# Side-chain changes in a minibinder against a peptidoglycan-binding protein from Sphingomonas

The target is a peptidoglycan-binding protein from Sphingomonas, and the binder is a 65-residue minibinder.

Target sequence: MMIAMPVGARRPNRATDVRTIQSLLNNARHRVAGQELLREDGIFGPRTAAAIKRYQLQVLRLSRPDGVVDPGGPTLRMLTLTGRGDASGRHPRPRTPPRPSPRPADVHPASETGQGAPIALRSNGVDRHGISDASYIDMARRLNCEVAAIRSVVETELAVVKAFDEQGRPRILFERHKFHYHTRGRFDASDPDLSHPKWGGHGKLSAQYPKLERAMRLDRIAALKSASWGAFQILGENHVQAGHATVDSFVTAMKSGIGAQAEAFVSFVLADRRLLAALRQRNWAVFARIYNGPAYRDHDYDGRMRANYQRFANGG

Starting binder sequence: MEITFSEFLLSSMENSEGDSEDELAKKFDKAVEEFSEIKEAKGLSAEEELSKSPRLYFLFFELFQ

This is the structural model for those sequences.
């Protein structure tokens, strides 16, 4: 596929070029977690901008996506390659005419590429995140749900936050309004970057562990409770719901590996009757609204869970 | 017209390519403050939506670093 001029923020965005990119992104939708079907209207807007960056991040694996598709550039070349109907003859389900799920569902991923199929995860295999098939089977038993359902939710959540940082520490976000709460505001005046009644003021990603370490010197238990931990971003204050009698046990588990982080997530779901019911009923919209918040549609959490479920259920 | 935090953040940050970590952090924190002010001015609460946004923080830095 060819375009005449660049597509992206502050670029010419010719309507025919934008429509071409929207079509290619839709054809490659199965390769991009969280990608919603775009209207192919030739209008460059926030959804098209986000789709280009999401494609560059997840498929091209750019550390700093520029959100620009240049004529003859690497993004366009990869879009053209991944936007083909079938590279190997394994194309999935009927698409446009029918909808996949019992009712709707349609344009969906069937695991396709040779790389994608691998998967065939055996009971003793380990997925690309480091979670074993046996772990997923055990999680499904405890949740009393399909293996494909818990795998779908885990895959969806792991696409956003890495379990560990570059130094091998569990990824954290320090939440100063929680530290304010757990310390009754004792440090608001002296340490306003660590303690404040309002949500926000997170600062730099690289400052999160320094902030936690400073907060631990002020009140260790409150500090651990006031951070969100790991790939699932569970607050330390919720350590009991996550299956840990102490916040120390919870933090030790977050440090030990993705398997323990996922187990804490399963315990958290078990502790919430609404999340558990939504999971068992495969009500992805309700699950995403409760867990990911009222803006869950902006990142298509429910659509990603539905697509991942269909992929895992069909691949098995 | 109920704008979400994600929509507000993305529209506010459209030209953030090449920003330093410091610049991104300031933009995110400012967006939180402005969104809260807009919601409060309409008699609405931003708290539930913002308190569920830690993944959006990480996604924001992955997209614009």
């Amino acid at each position: 596929m060819m375009i005449a001029m660049p597509v992206g923020a502050r670029r010419p965005n010719r309507a025919t070029d934008v429509r071409t990119i929207q079509s290619l992104l839709n054809n490659a939708r199965h390769r991009v977690a969280g990608q919603e079907l775009l209207r192919e209207d030739g209008i460059f807007g926030p959804r098209t901008a986000a789709a280009i960056k999401r494609y560059q991040l997840q498929v091209l694996r750019l550390s700093r996506p520029d959100g620009v598709v240049d004529p003859g550039g690497p993004t366009l070349r990869m879009l053209t390659l991944t936007g083909r109907g079938d590279a190997s003859g394994r194309h999935p389900r009927p698409r446009t005419p029918p909808r996949p799920s019992p009712r709707p569902a349609d344009v969906h991923p069937a695991s396709e590429t040779g790389q994608g199929a691998p998967i065939a995860l055996r009971s003793n295999g380990v997925d690309r995140h480091g979670i074993s098939d046996a772990s997923y089977i055990d999680m499904a038993r405890r949740l009393n749900c399909e293996v494909a359902a818990i795998r779908s939710v885990v895959e969806t959540e792991l696409a956003v936050v890495k379990a560990f940082d570059e130094q091998g520490r569990p990824r954290i976000l320090f939440e100063r309004h929680k530290f304010h709460y757990h310390t009754r505001g004792r440090f608001d005046a002296s340490d306003p970057d660590l303690s404040h009644p309002k949500w926000g003021g997170h600062g730099k990603l690289s400052a999160q562990y320094p902030k936690l370490e400073r907060a631990m010197r002020l009140d260790r238990i409150a500090a651990l409770k006031s951070a969100s931990w790991g790939a699932f971003q569970i607050l330390g204050e919720n350590h009991v719901q996550a299956g840990h009698a102490t916040v120390d046990s919870f933090v030790t588990a977050m440090k030990s590996g993705i398997g323990a982080q996922a187990e804490a997530f399963v315990s958290f779901v078990l502790a919430d009757r609404r999340l558990l019911a939504a999971l068992r009923q495969r009500n992805w919209a309700v699950f995403a609204r409760i867990y990911n918040g009222p803006a869950y549609r902006d990142h298509d959490y429910d659509g990603r869970m539905r697509a991942n479920y269909q992929r895992f259920a069909n691949g098995g | 017209m109920e704008i979400t935090f994600s929509e507000f953040l993305l529209s506010s940050m459209e030209n953030s390519e090449g920003d330093s970590e410091d610049e991104l952090a300031k933009k995110f924190d400012k967006a939180v403050e402005e969104f809260s002010e807009i919601k409060e001015a309409k008699g609405l609460s931003a708290e539930e939506e913002l308190s569920k946004s830690p993944r959006l923080y990480f996604l924001f830095f992955e997209l614009f670093q």

The structures here, and every change in binding, were predicted by computation rather than measured.

1. The first candidate carried the mutation E2->D, in the loop at the start of the binder chain. The predicted effect was neutral, and the starting design remained the parent. Neither E2 nor D2 held a steady contact with the target. Both side chains are negatively charged, and D is only slightly shorter, so little change would be expected. The pose did shift somewhat: binder E40 gained a salt bridge with target K198, while binder K52 lost its hydrogen bond to the backbone of I290.

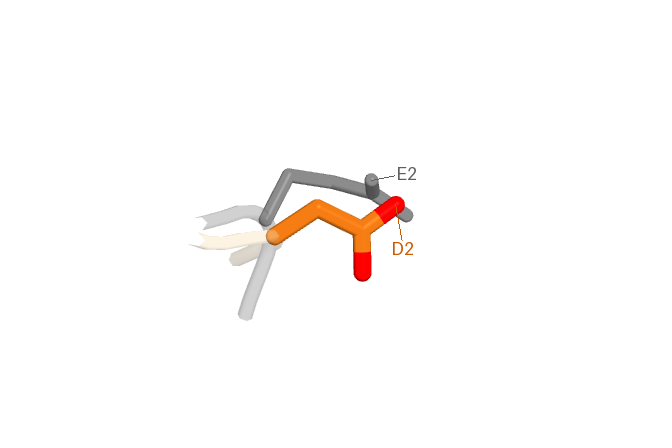
Close-up of E2->D, with the old side chain in gray and the new one in orange; target residues are blue in these views, but none lies close enough to be drawn here. These views use one predicted model apiece and draw its polar contacts as dashes; the text counts only contacts that most of the models share.

2. The next candidate changed F58->V, on helix 3 of the binder. It was a poorer predicted binder than the parent and was not carried forward. In the parent, F58 sat against the target's V161, R171, L173, L205 and Q233, a largely apolar patch. The modelled pose of the variant was too uncertain to show what V58 does there. A likely reason for the loss is size, since V lacks the aromatic ring and has much less surface to bury.

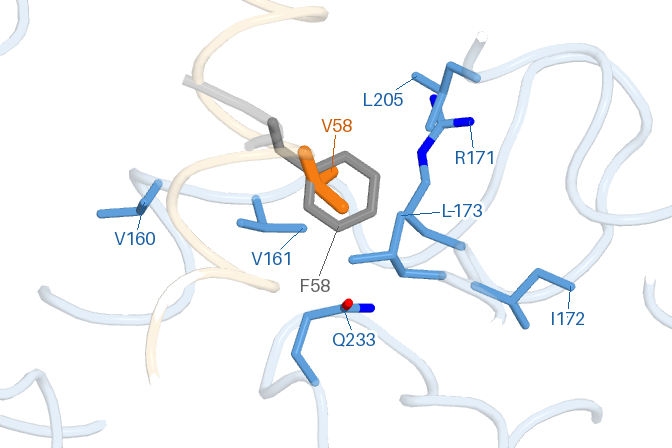
Close-up of F58->V, with target residues V160, V161, R171, I172, L173, L205 and Q233.

3. Three mutations came together in D29->Y/L50->I/F64->Y, the first on helix 2 and the others on helix 3. The combination was strongly disfavored by the calculation, and the parent stayed in place. D29 had made hydrogen bonds to the backbone of target G201, H202 and G203, and L50 had packed on W199; F64 had no steady contact. Y cannot supply the carboxylate that D29 offered this glycine-rich loop, which may have contributed. The variant's placement was not reliable, however, and the three effects cannot be separated.

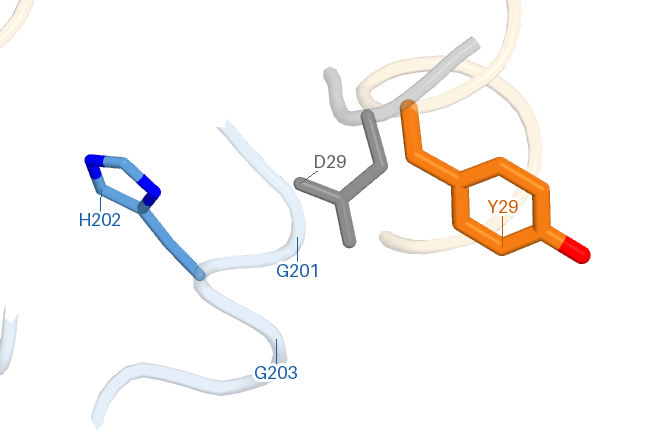
Close-up of D29->Y, the variant laid onto the earlier design's pose, with target residues G201, H202 and G203.

4. E7->Q/R55->K paired a mutation on helix 1 with one on helix 3. This candidate was predicted to improve binding, and both changes passed into the new parent. K55 kept the salt bridge with target E157 and the packing on V160 and V161, but gave up R55's contact with Y291 and its hydrogen bonds to Y291 and the backbone of F232. Position 7 touched D298 only lightly before and after. Replacing the negative E7 with neutral Q may have eased repulsion from that aspartate, but the pose also shifted, and the contacts do not settle which mutation helped.

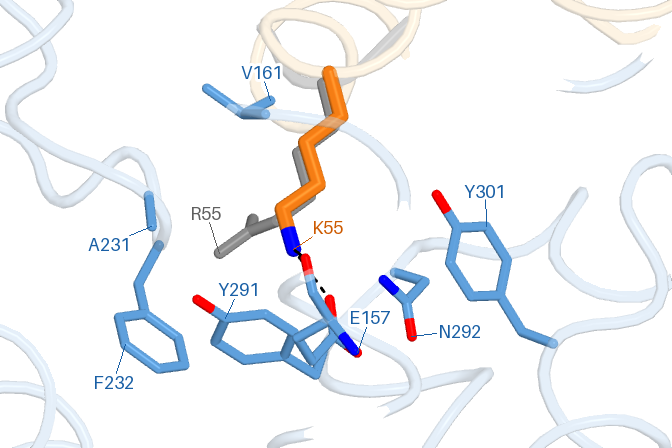
Close-up of R55->K, the old binder laid onto the new pose, with target residues E157, V161, A231, F232, Y291, N292 and Y301.

5. The candidate S11->I/E21->S/D29->Q altered one residue on helix 1 and two on helix 2. It was expected to reduce affinity greatly, so the parent was kept. S11 had no steady target contact. E21 had packed on the target's K204, L205 and S206 and hydrogen-bonded to S206 and to the backbone of L205 and S206, while D29 held the backbone of G201, H202 and G203. Both charged residues became neutral, which plausibly weakened the hold on this loop. With no dependable pose for the variant, that remains an inference about the group.

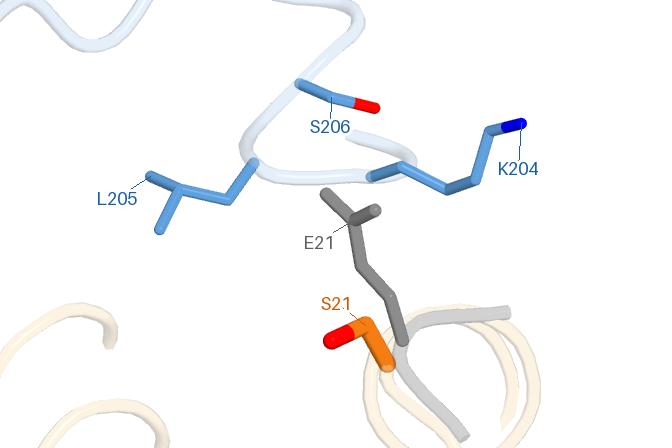
Close-up of E21->S, the variant laid onto the earlier design's pose, with target residues K204, L205 and S206.

6. L59->I, on helix 3, was tested alone. The calculation put it level with the parent, which was retained. L59 had packed on target V160; I59 did the same and also reached H299. The two side chains are equally apolar and have the same number of atoms, so this contact seems to tolerate either shape.

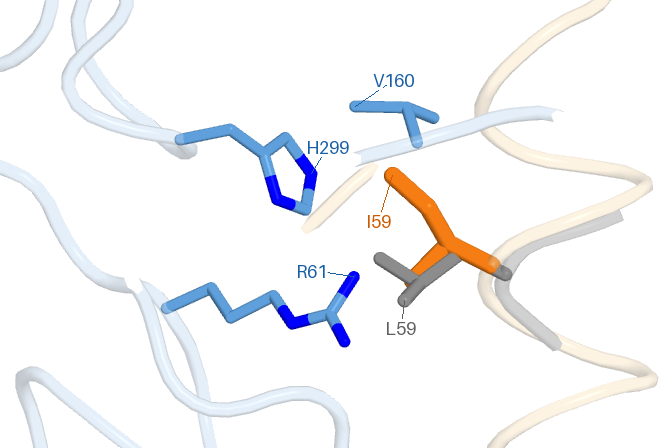
Close-up of L59->I, the old binder laid onto the new pose, with target residues R61, V160 and H299.

7. Next came E14->N/D22->E/P54->R, placed in a loop, on helix 2 and on helix 3. The candidate was favored by the calculation, and all three mutations entered the parent. The largest change was at position 54: P54 had packed only on target Q233, whereas R54 packed on L173, E175, Q233 and L235 and formed a salt bridge with E175. N14 now rested on L62, and E22 still only grazed K204. The positive charge of R54 opposite E175 is a reasonable explanation, though the mutations were not tested separately. Elsewhere, binder Q7 gained packing on R61, and E17 packed on P74 but came close to the like-charged D70.

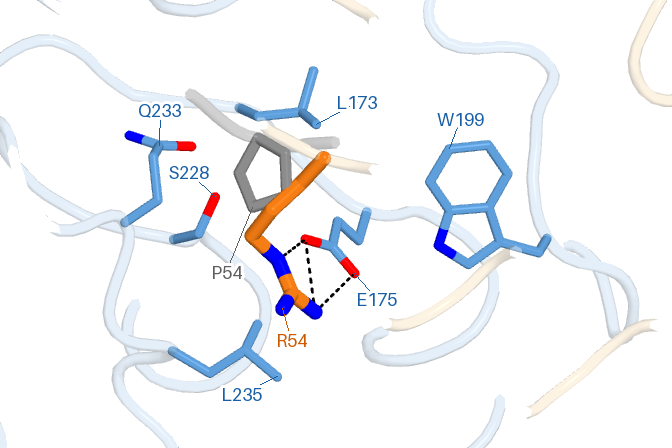
Close-up of P54->R, with target residues L173, E175, W199, S228, Q233 and L235.

8. E21->I/S51->M changed helix 2 and helix 3 together. It was predicted to impair binding, and the parent was unchanged. I21 still packed on target K204 but lost the packing on S206 and the hydrogen bonds to S206 and to the backbone of L205 and S206. M51 gained packing on H177 and W199, where S51 had made only slight contact. An apolar side chain cannot replace E21's hydrogen bonds, which may outweigh the added packing. Neither mutation was isolated.

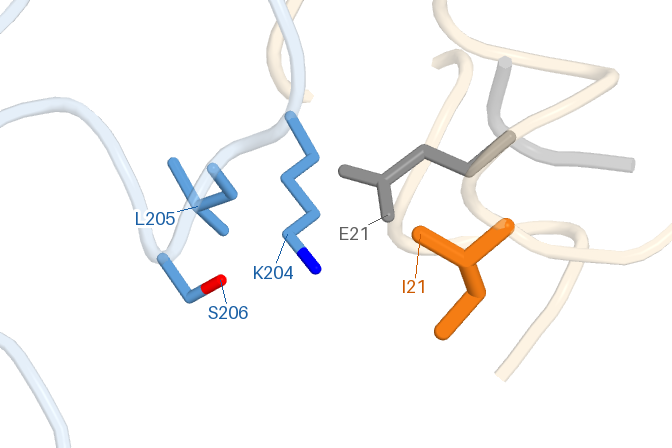
Close-up of E21->I, with target residues K204, L205 and S206.

9. The candidate Q7->N/E21->P/S51->V spanned all three helices. The predicted effect was negative, and none of the mutations was kept. N7 preserved the packing on target R61, and V51 packed on W199. P21 kept only the contact with K204, losing the hydrogen bonds to S206 and to the backbone of L205 and S206. As P has no polar group in its side chain, that loss is a likely contributor, but the result belongs to the combination.

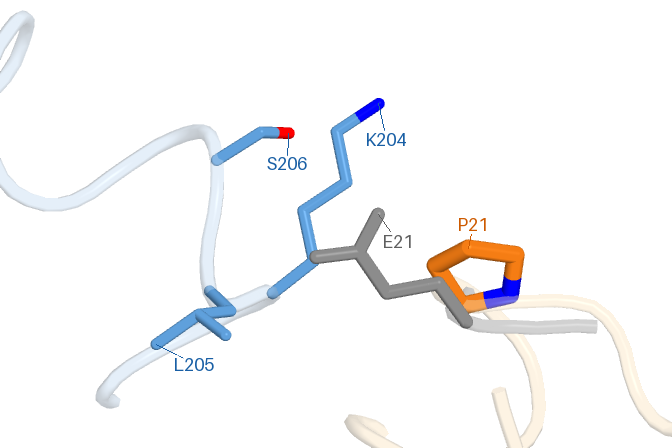
Close-up of E21->P, with target residues K204, L205 and S206.

10. K52->H was a single mutation on helix 3. It came out as a far poorer predicted binder, leaving the parent as it was. K52 had hydrogen-bonded to the backbone of target I290 and packed on N292 and G293; H52 had no steady contact, and the binder adopted a different pose. H is shorter than K and usually carries less positive charge, so it may be unable to hold this loop.

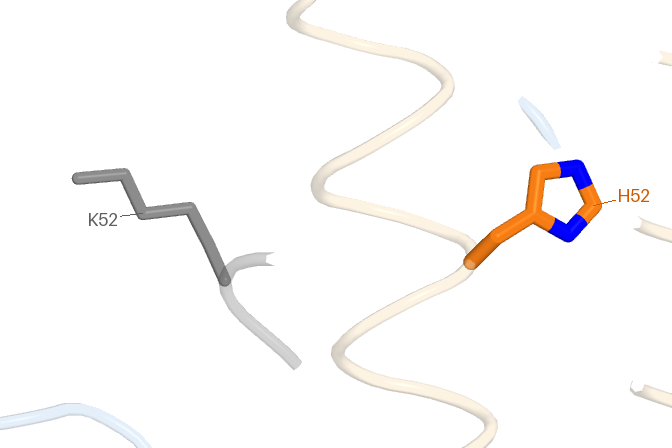
Close-up of K52->H, the old binder laid onto the new pose, with no target residue close enough to be drawn.

11. R54->K/F58->V/L63->Y placed three mutations on helix 3. The calculation disfavored the candidate heavily, and the parent stood. K54 kept the salt bridge with target E175 and added hydrogen bonds to S228 and the backbone of Q233. V58 still met V161 and R171 but lost L173, L205 and Q233, and Y63 gave up L63's packing on R77 and M78. Lost apolar contact at positions 58 and 63 is the likelier cause, since K54 remained well engaged, but the shares are unknown.

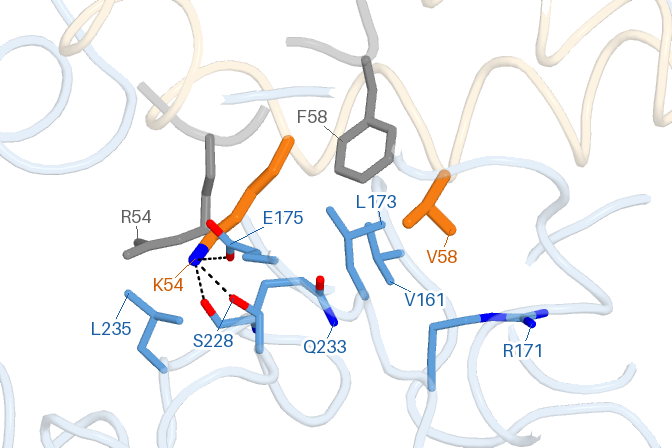
Close-up of R54->K and F58->V, with target residues V161, R171, L173, E175, S228, Q233 and L235.

12. Two more helix 3 mutations were combined in F58->N/E62->D. Binding was predicted to be much weaker, and the parent was retained. N58 kept packing on target V161 and R171 and formed hydrogen bonds to R171 and Q233, but no longer packed on L173 or L205. D62 gained a salt bridge with R171 and packing on K162, while the hydrogen bond from the binder's backbone at position 62 to R77 disappeared. The new polar contacts evidently did not compensate in the calculation, perhaps because N is small and polar where F58 had filled an apolar patch.

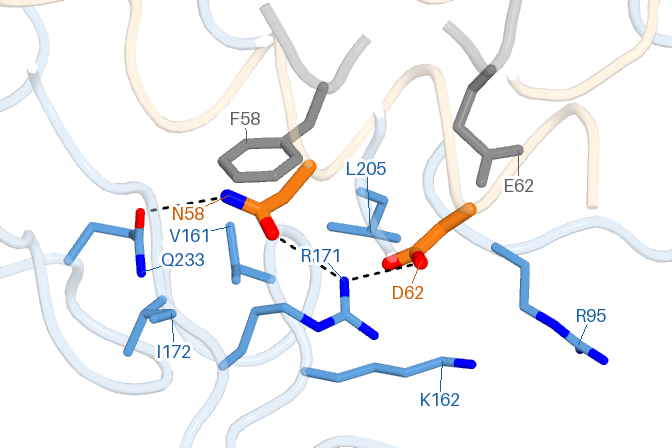
Close-up of F58->N and E62->D, with target residues R95, V161, K162, R171, I172, L205 and Q233.

13. E21->D/L56->V joined a helix 2 mutation to one on helix 3. It was a poorer predicted binder, so the parent did not change. D21 only grazed target K204 and made none of E21's hydrogen bonds to S206 or the backbone of L205 and S206. V56 kept a weaker contact with H299 than L56 had. D carries the same charge as E but is shorter, which suggests that reach matters at position 21; the smaller V56 may also have contributed.

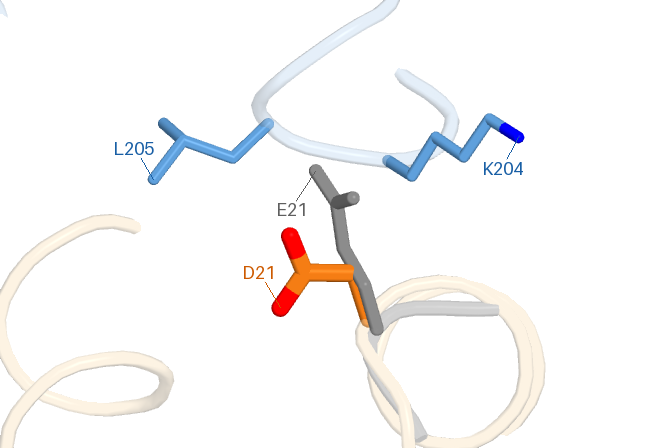
Close-up of E21->D, the old binder laid onto the new pose, with target residues K204 and L205.

14. S6->Y/N14->E/E17->F changed helix 1 and the loop after it. The candidate was expected to enhance affinity, and its three mutations became part of the parent, returning position 14 to its original E. S6 had touched target D298 and hydrogen-bonded to H299. Y6 packed on L60, R61, D298 and H299 and hydrogen-bonded to the backbone of L60. E14 kept N14's contact with L62. F17 replaced a negative charge near D70 and packed on G72 instead of P74. Greater aromatic surface and less charge repulsion both fit the gain, but it cannot be assigned to one mutation.

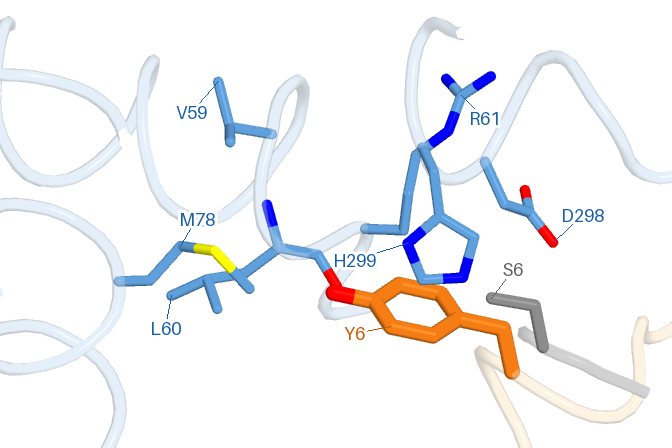
Close-up of S6->Y, with target residues V59, L60, R61, M78, D298 and H299.

15. On helix 3, L50->I/F58->Y/F61->L were made together. They were predicted to impair binding severely, and the parent remained. I50 still packed on target W199, and L61 packed on L205. Y58 kept most of F58's surroundings, losing L173 but gaining a hydrogen bond to the backbone of I172. Binder E21 also lost its hydrogen bonds to S206. The added polar hydroxyl of Y58 may suit this patch poorly, yet the contacts do not fully explain so large a drop.

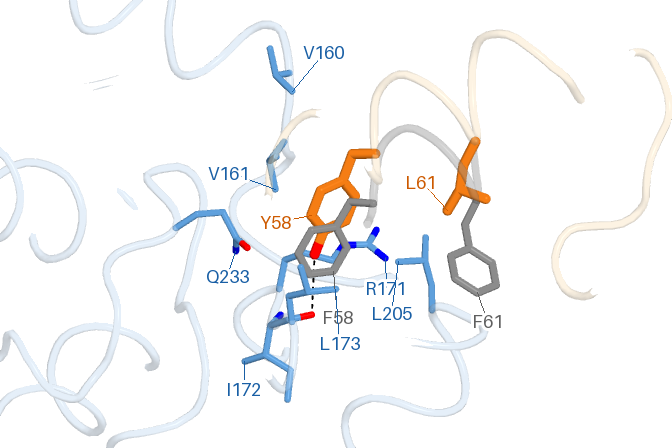
Close-up of F58->Y and F61->L, with target residues V160, V161, R171, I172, L173, L205 and Q233.

16. S11->A, on helix 1, was made alone. It ranked about equal to the parent, which was kept. Neither side chain had a steady contact with the target, so removing one small polar group there would be expected to matter little. Minor contacts changed elsewhere: K55 gained packing on target F232, and E21 lost its packing on S206.

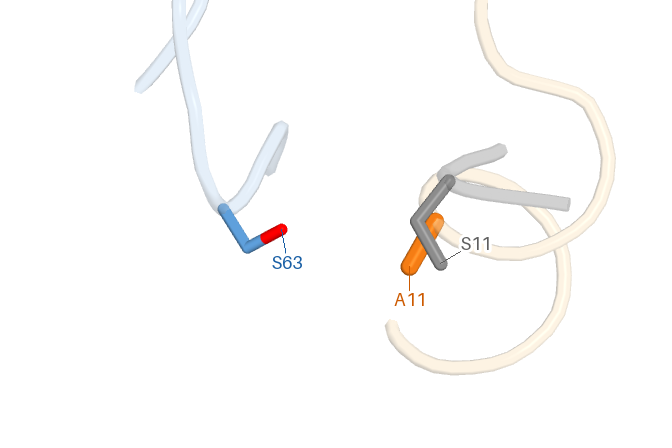
Close-up of S11->A, with target residue S63.

17. L10->M was another single mutation on helix 1. It was a better predicted binder than the parent, and M10 was carried forward. L10 had packed on target L60 and L62; M10 packed on L60 and R61. M is apolar but longer and more flexible than L, which may help it fit beside R61. The change in contacts is small and does not prove that explanation.

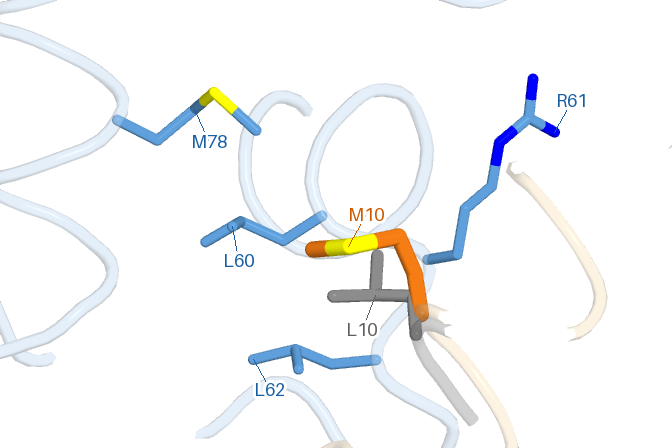
Close-up of L10->M, with target residues L60, R61, L62 and M78.

The L10->M candidate was the best design overall, predicted to bind far better than the starting one. It differs from the start by S6->Y, E7->Q, L10->M, E17->F, D22->E, P54->R and R55->K.

Final binder sequence: MEITFYQFLMSSMENSFGDSEEELAKKFDKAVEEFSEIKEAKGLSAEEELSKSRKLYFLFFELFQ

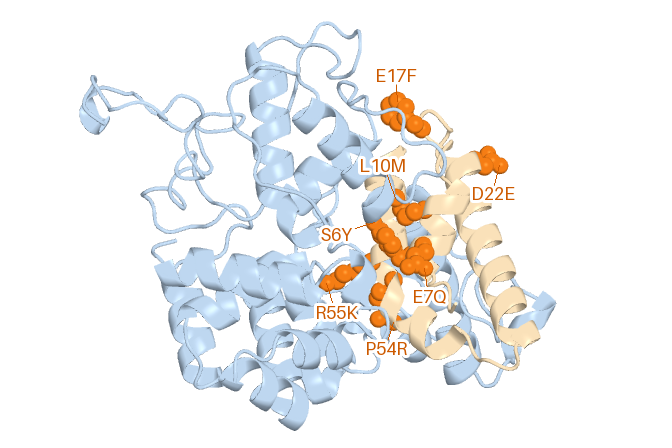
The whole final complex, with the target in pale blue, the binder in pale orange and the side chains that differ from the start shown as orange spheres.

**What this target wants from a binder**

The predictions favor a large, apolar aromatic at position 58, facing the target's V161, R171, L173, L205 and Q233. V alone was worse there, and V, N and Y each appeared in combinations that fared far worse. Position 52 favors K, which reaches the backbone of I290; H was the only alternative tried.

The target loop from W199 to S206 appears to want acidic side chains that can hydrogen-bond to it. E21 and D29 do this in the final model, and every candidate that replaced either was worse. Those replacements always came with other mutations, so their individual costs are unknown. L50 packs on W199; I was tried there only within combinations that failed badly.

Positive charge suits positions 54 and 55, opposite E175 and E157. Both R54 and K55 arrived in improved groups, so their separate contributions remain open. Along the target's L60 to L62 edge, the predictions favor apolar contact: M10 improved the design alone, while Y6 helped only as part of a group. The same group replaced E17, near D70, with F, which hints that negative charge is best avoided there.

Positions 2, 11 and 59 tolerated the conservative changes tried. Overall, the predictions favor keeping the aromatic at 58 and the long, charged side chains that reach the target's loops, and advise against trading them for small or uncharged ones, even when a new contact appears nearby.